The starting design is an 84-residue minibinder with three helices, lying against a largely helical patch of its target, a nucleotidyl transferase AbiEii/AbiGii toxin family protein from Xanthomonadaceae.

Target: MLALTPEQHALLKLPDPFGFLPKLAAEIRRDLPREVSHLNDQQLLAEVQRSYDHAAFELKLTRLPTLVKWVKFDVVSGGKLRQEPAVDLAIRNAPNPNLAAEDMLASAIAQSYWED

Starting binder: SSKEKREEIYKTASIKFDKFAKKLEEKGFLPFTDEEKEAILKAVVDRVANTHNNASPELIETVLMGFLGKAQKIKKAIDKYLNQ

This is the structural model for those sequences.
């Protein structure tokens, strides 16, 4: 009876994936509809879940702004960001995974900006 | 040593800077001044040395590209403001 309830876990300010990820998926649909138009809502949520789980639990990203930025870019890229071995290795080996992820995102955004 | 590591990062980043700066100028982006180049390279060295272990040339290039992208956006915005 003294185990933490789901509500008590939310007081630790950890993302509640049950509520957070659907909101993030809705935000992506709202803000980037063309980029995800090939996905229905369940497919989009599945991609958001897959991207988030990798970032949070494999790459150990802990800052919410970094996680949100990562998931948005990764989902829009069709999962290419998380599948890139050089990106994965750079983050896993970094003393600060959140800063390393921000570096990888900045590079990807720059390349997208410059593409012909 | 840390100084030696930073010097190696700087050398690699400088060579890659020259290659990317040339490509960006060919695409019509504003050229960087020597002062802008040095500021970017110092920032890249600091970020790589402090954030990444055993930086490969490919990782240094990745970090540099991110800084170049940010710098070009700022440079374009300032130039547009001054020349409106």
């Amino acid at each position: 009876m003294l185990a933490l309830t789901p509500e008590q876990h939310a007081l630790l300010k950890l993302p509640d994936p049950f509520g957070f990820l659907p909101k993030l998926a809705a935000e992506i649909r709202r803000d980037l509809p063309r980029e995800v138009s090939h996905l229905n809502d369940q497919q989009l949520l599945a991609e958001v879940q897959r991207s988030y789980d990798h970032a949070a639990f494999e790459l150990k990203l802990t800052r919410l702004p970094t996680l949100v930025k990562w998931v948005k870019f990764d989902v829009v890229s069709g999962g290419k960001l998380r599948q890139e071995p050089a990106v994965d290795l750079a983050i896993r080996n970094a003393p600060n995974p959140n800063l390393a992820a921000e570096d990888m995102l900045a590079s990807a955004i720059a390349q997208s900006y410059w593409e012909d | 040593s840390s100084k030696e590591k930073r010097e190696e990062i700087y050398k690699t980043a400088s060579i890659k800077f020259d290659k990317f700066a040339k490509k960006l100028e060919e695409k019509g982006f504003l050229p960087f001044t020597d002062e802008e180049k040095e500021a970017i390279l110092k920032a890249v060295v600091d970020r790589v040395a402090n954030t990444h272990n055993n930086a490969s040339p490919e990782l240094i290039e990745t970090v540099l590209m991110g800084f170049l992208g940010k710098a070009q956006k700022i440079k374009k915005a300032i130039d547009k403001y001054l020349n409106q």

At one end of the site, binder R47 and H52 make polar contacts with target D103. At the other, binder L24, F29, M65, L68 and K73 gather around the target's aromatic pair, Y113 and W114. Every structure and binding outcome here is computed rather than measured. Each mutant is made from, and compared with, the best binder so far, called the incumbent.

## Mutant 1

Problem: Would you expect F29V to loosen the binder's hold on the target?

Solution: Yes, the predicted hold loosens. Binder F29 sits in a loop and rests against target Y113 and W114. With valine, no reliable pose emerges, perhaps because it is too short to reach both rings.

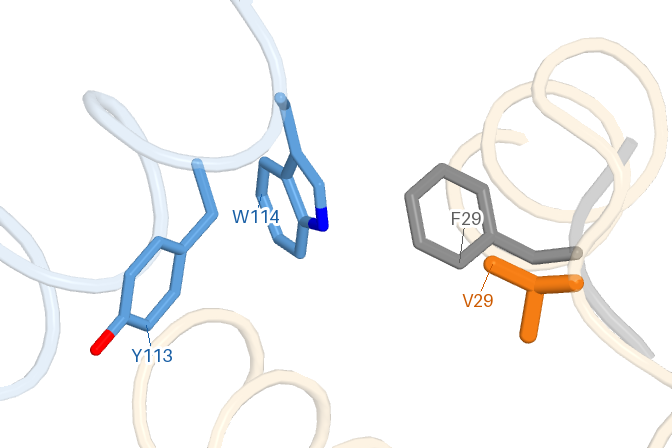
F29V beside target Y113 and W114, with the old side chain gray, the new one orange and target residues blue. These views use one predicted model apiece and draw its polar contacts as dashes; only those that persist from model to model count as bonds in the text.

## Mutant 2

Problem: How does binding shift, if at all, with L59G/V63I/L68F?

Solution: Predicted binding shifts downward. In the incumbent's helix 3, L59 grazes target A90 and M104, V63 meets D103, and L68 meets W114. The mutant cannot be placed with confidence, and no single edit can be blamed.

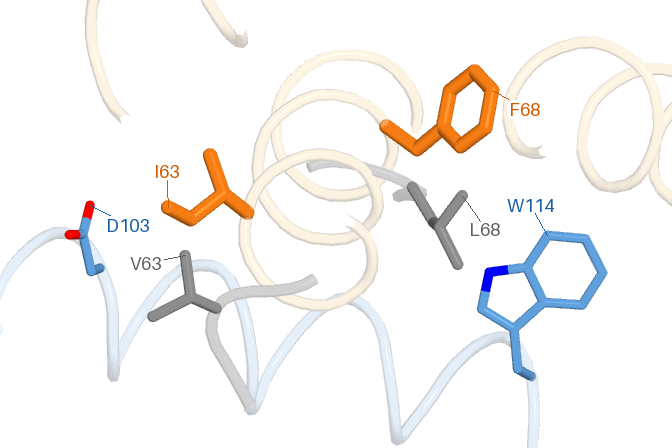
V63I and L68F with target D103 and W114.

## Mutant 3

Problem: Would K70L help or hurt the interaction?

Solution: It is predicted to hurt. Binder K70, in helix 3, only brushes target A106, yet the mutant has no dependable pose. So light a contact does not explain the loss.

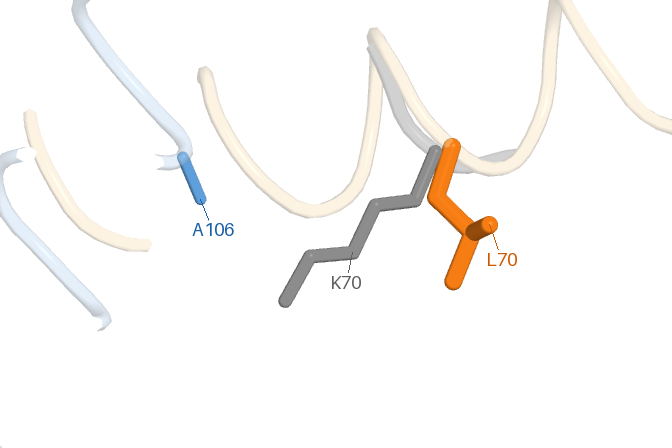
K70L near target A106.

## Mutant 4

Problem: What does V63K do to the strength of the complex?

Solution: It weakens the modelled complex. Binder V63, in helix 3, lies against target D103. Lysine could in principle pair with that acid, but the pose becomes uncertain. A long, charged side chain may fit poorly where binder R47 already engages D103.

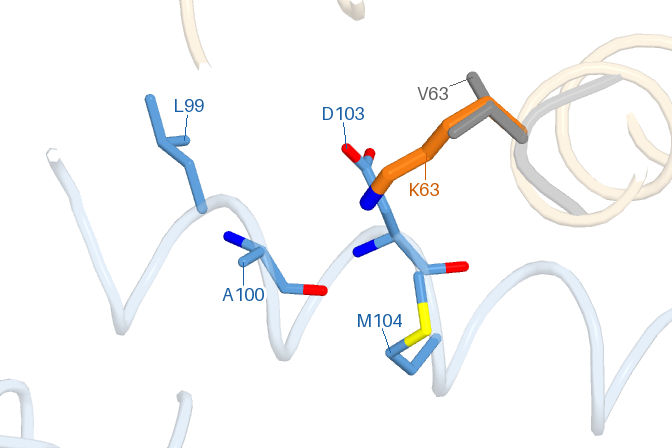
V63K laid onto the incumbent's pose, with target L99, A100, D103 and M104.

## Mutant 5

Problem: Is complex formation favoured or disfavoured by F29W/G66I/K73I?

Solution: Disfavoured, in the prediction. Binder F29 and K73 both contact target Y113, while G66 in helix 3 skims A106 and S107. Extra bulk at 29 or 66 may crowd the interface, but with three edits and no trustworthy pose, the cause stays open.

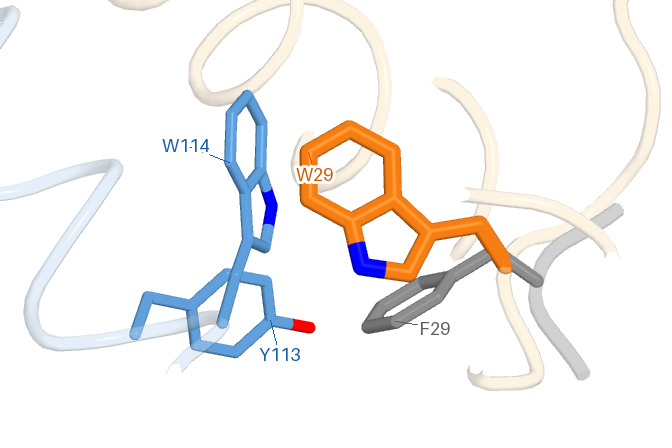
F29W overlaid on the incumbent's pose, beside target Y113 and W114.

## Mutant 6

Problem: Would you expect M65I to loosen the binder's hold?

Solution: No, the predicted hold tightens greatly. In helix 3, methionine touches target Q111 and W114, and isoleucine keeps both while adding S107. The branched, less flexible side chain probably fits more snugly against the target helix. This mutant becomes the incumbent.

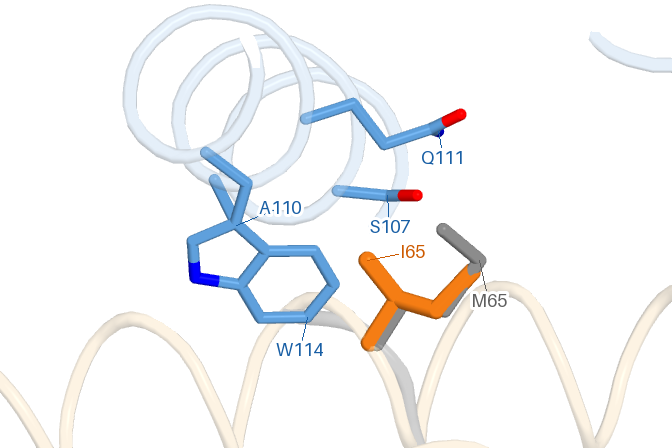
M65I among target S107, A110, Q111 and W114.

## Mutant 7

Problem: How does binding shift, if at all, with N53K/L68V/G69M?

Solution: Computed binding shifts sharply downward. The binder's loop residue N53 hydrogen-bonds to the backbone of target N93 and leans on P95. In helix 3, L68 meets target W114, and G69 lightly touches A110 and W114. The mutant finds no convincing pose, and the damage could come from either end of the site.

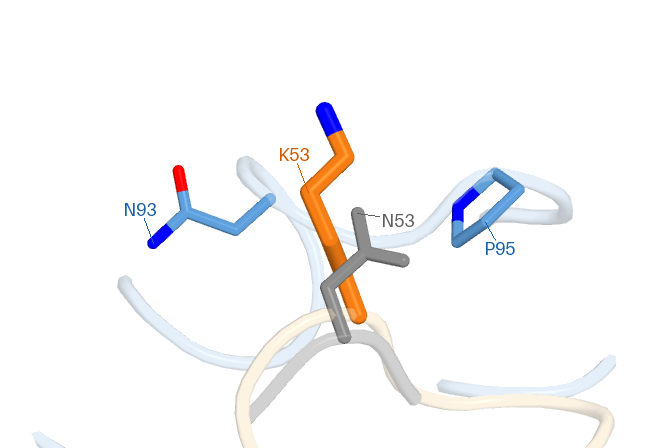
N53K beside target N93 and P95.

## Mutant 8

Problem: Would L24K/R47K/L68A help or hurt the interaction?

Solution: It is predicted to hurt badly. Binder L24, in helix 1, and L68 both rest on target W114. R47, in helix 2, forms a salt bridge with target D103 and a hydrogen bond to the backbone of L99. The mutant's placement is uncertain. Less nonpolar cover for W114 and the loss of arginine's broad hydrogen-bonding group may both contribute.

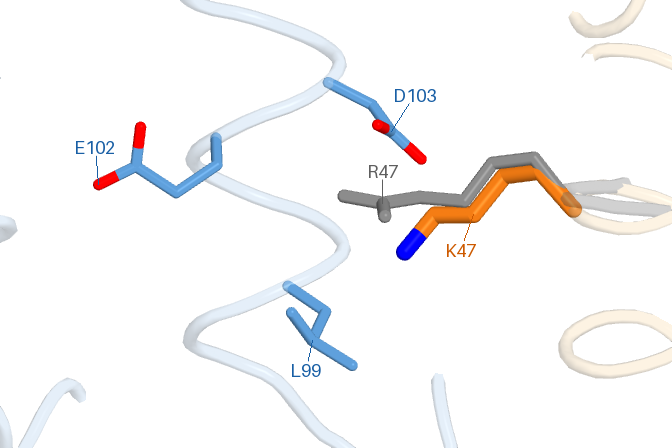
R47K laid onto the incumbent's pose, with target L99, E102 and D103.

## Mutant 9

Problem: What does H52Y do to the strength of the complex?

Solution: It strengthens the modelled complex. At this loop position, tyrosine retains histidine's contact with target A100 and hydrogen bond to D103, and also reaches A94. The larger ring's extra packing seems to outweigh the loss of binder N53's hydrogen bond to target N93. H52Y joins M65I in the incumbent.

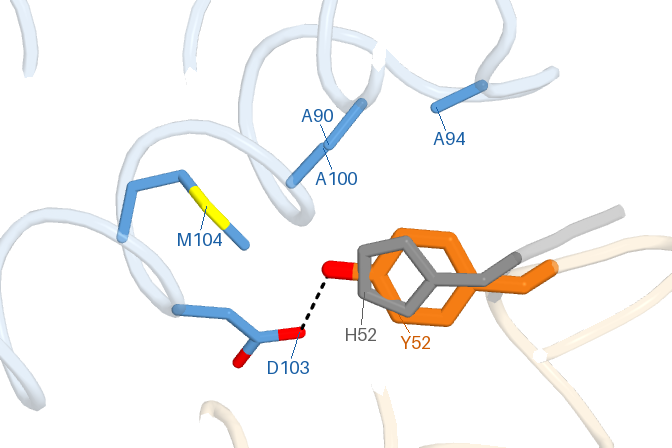
H52Y among target A90, A94, A100, D103 and M104.

## Mutant 10

Problem: Is complex formation favoured or disfavoured by R47M?

Solution: It is predicted to be strongly disfavoured. Binder R47 lies against target D103 and pairs with its charge. Methionine is long but neutral, and leaves no reliable pose, which suggests that the salt bridge anchors helix 2.

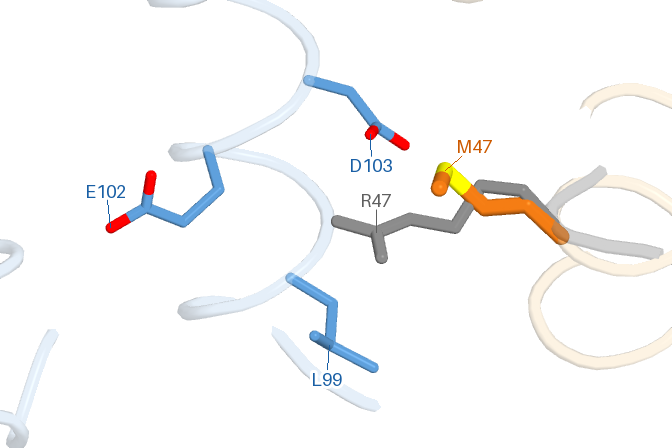
R47M overlaid on the incumbent's pose, near target L99, E102 and D103.

## Mutant 11

Problem: Would you expect G69E to loosen the binder's hold?

Solution: Yes, the predicted hold loosens greatly. Glycine only grazes target A110 and W114, whereas glutamate presses against A110, Y113 and W114 and hydrogen-bonds to W114. However, binder F29 loses Y113, and binder Q72 loses its own hydrogen bond to W114. The new side chain appears to disrupt its neighbours' fit.

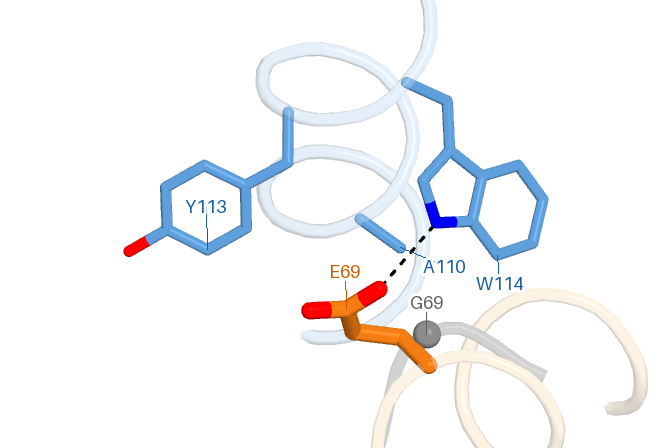
G69E with target A110, Y113 and W114.

## Mutant 12

Problem: How does binding shift, if at all, with Y52I?

Solution: Predicted binding shifts far downward. Binder Y52 covers target A94 and A100 while hydrogen-bonding to D103. Isoleucine has neither the reach nor the polar group, which may be why no clear pose survives.

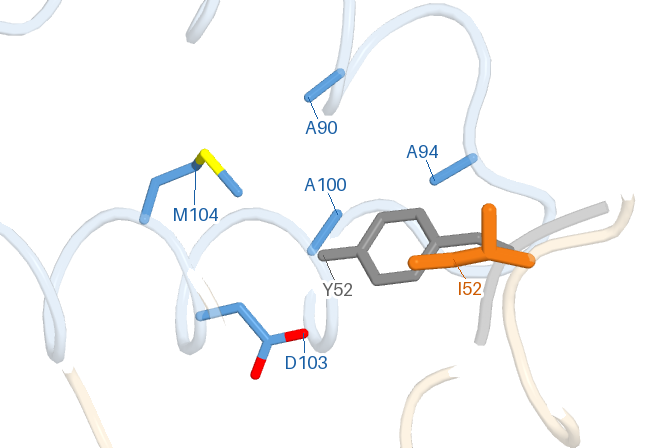
Y52I laid onto the incumbent's pose, with target A94, A100 and D103 among its neighbours.

## Mutant 13

Problem: Would G69V help or hurt the interaction?

Solution: It hurts severely in the prediction. Where glycine skims target A110 and W114, valine sits against A110 and Y113. Binder F20 and K23 gain contact with W114, but F29 loses it, and I65 loses target S107 and Q111. Since charged and nonpolar replacements both fare poorly, the likely problem is lack of room.

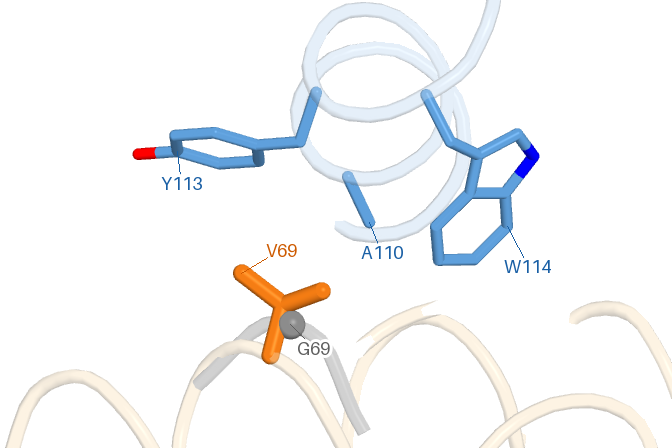
G69V with target A110, Y113 and W114.

## Mutant 14

Problem: What does T51D/L68I/K76E do to the strength of the complex?

Solution: It strengthens the modelled complex. Binder position 51, in helix 2, stays against target L99, and 68 stays against W114. Further along helix 3, E76 hydrogen-bonds to target Y113, which lysine hardly reaches.

Elsewhere, binder N53 regains its bond to target N93, the backbone of T62 bonds to S107, and K70 settles against A106, while V63 leaves D103. The added hydrogen bonds may explain the gain, but no edit can be credited alone. All three enter the incumbent.

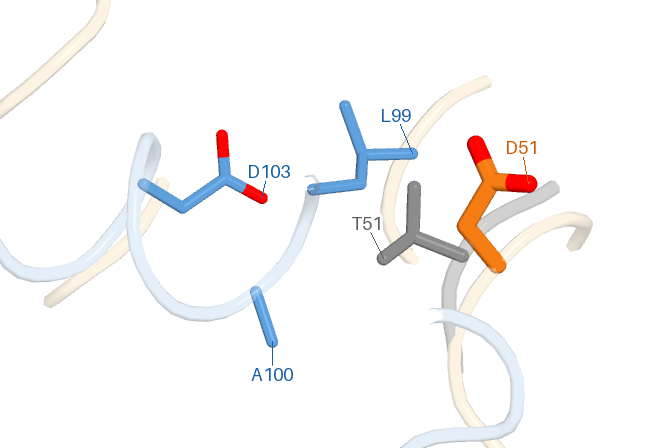
T51D near target L99, A100 and D103.

## Mutant 15

Problem: Is complex formation favoured or disfavoured by E58V/G66L/I68F?

Solution: Strongly disfavoured, as computed. Along helix 3, position 58 still just brushes target A86, and 68 still meets W114. Leucine at 66 replaces glycine's light touch on target A106 and S107 with packing against both and D103, while binder K70 loses A106. Leucine may wedge the helices apart, though its effect is not isolated.

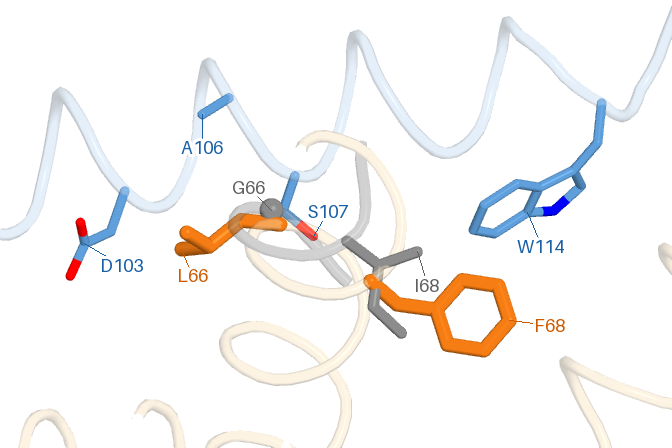
G66L and I68F with target D103, A106, S107 and W114.

## Mutant 16

Problem: Would you expect T62G to loosen the binder's hold?

Solution: No, the predicted hold is about the same. In helix 3, glycine gives up threonine's contact with target M104 but keeps the backbone hydrogen bond to S107, so the side chain seems to contribute little. The incumbent stays, with T62.

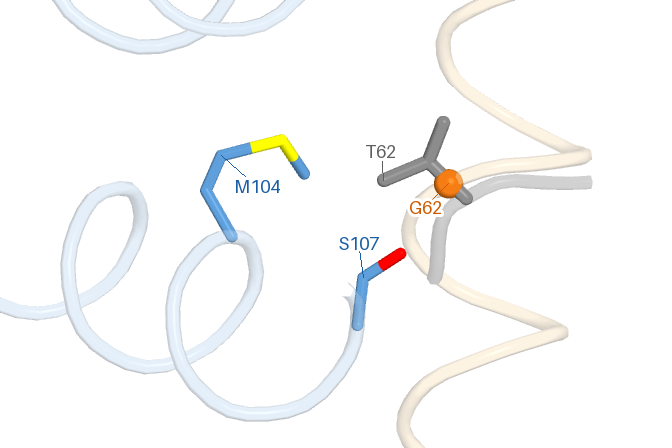
T62G beside target M104 and S107.

## What the target wants

The best design overall is mutant 14, which carries T51D/H52Y/M65I/L68I/K76E and is predicted to bind far better than the start.

Final binder: SSKEKREEIYKTASIKFDKFAKKLEEKGFLPFTDEEKEAILKAVVDRVANDYNNASPELIETVLIGFIGKAQKIKEAIDKYLNQ

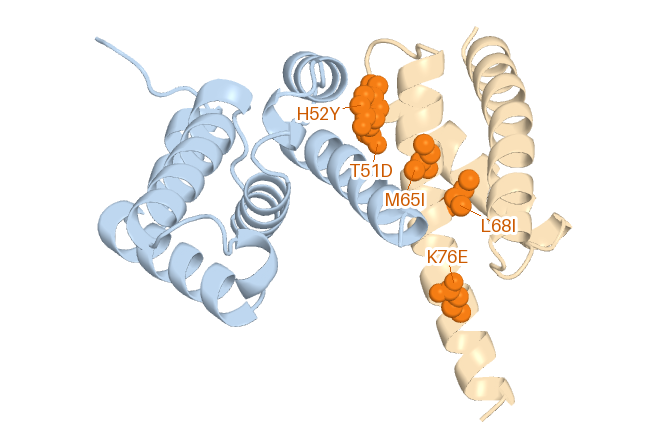
The final complex, with the target pale blue, the binder pale orange and side chains that differ from the start as orange spheres.

Around target D103, the predictions favour arginine at binder position 47 for a salt bridge, and tyrosine at 52 for a hydrogen bond combined with packing on target A94 and A100. Around target Y113 and W114, they favour isoleucine at binder position 65 and keeping phenylalanine at 29. Binder L24 and I68 add nonpolar contact there, and K27, Q72 and E76 add hydrogen bonds. D51, I68 and E76 are supported only as a set.

The predictions also favour leaving room where helix 3 runs close to the target, with glycine at 69 and, less certainly, at 66. Position 62 tolerates losing its side chain. The substitutions they argue against individually are methionine at 47, isoleucine at 52, valine at 29, lysine at 63, leucine at 70, and glutamate or valine at 69, where new contacts come at the expense of existing ones.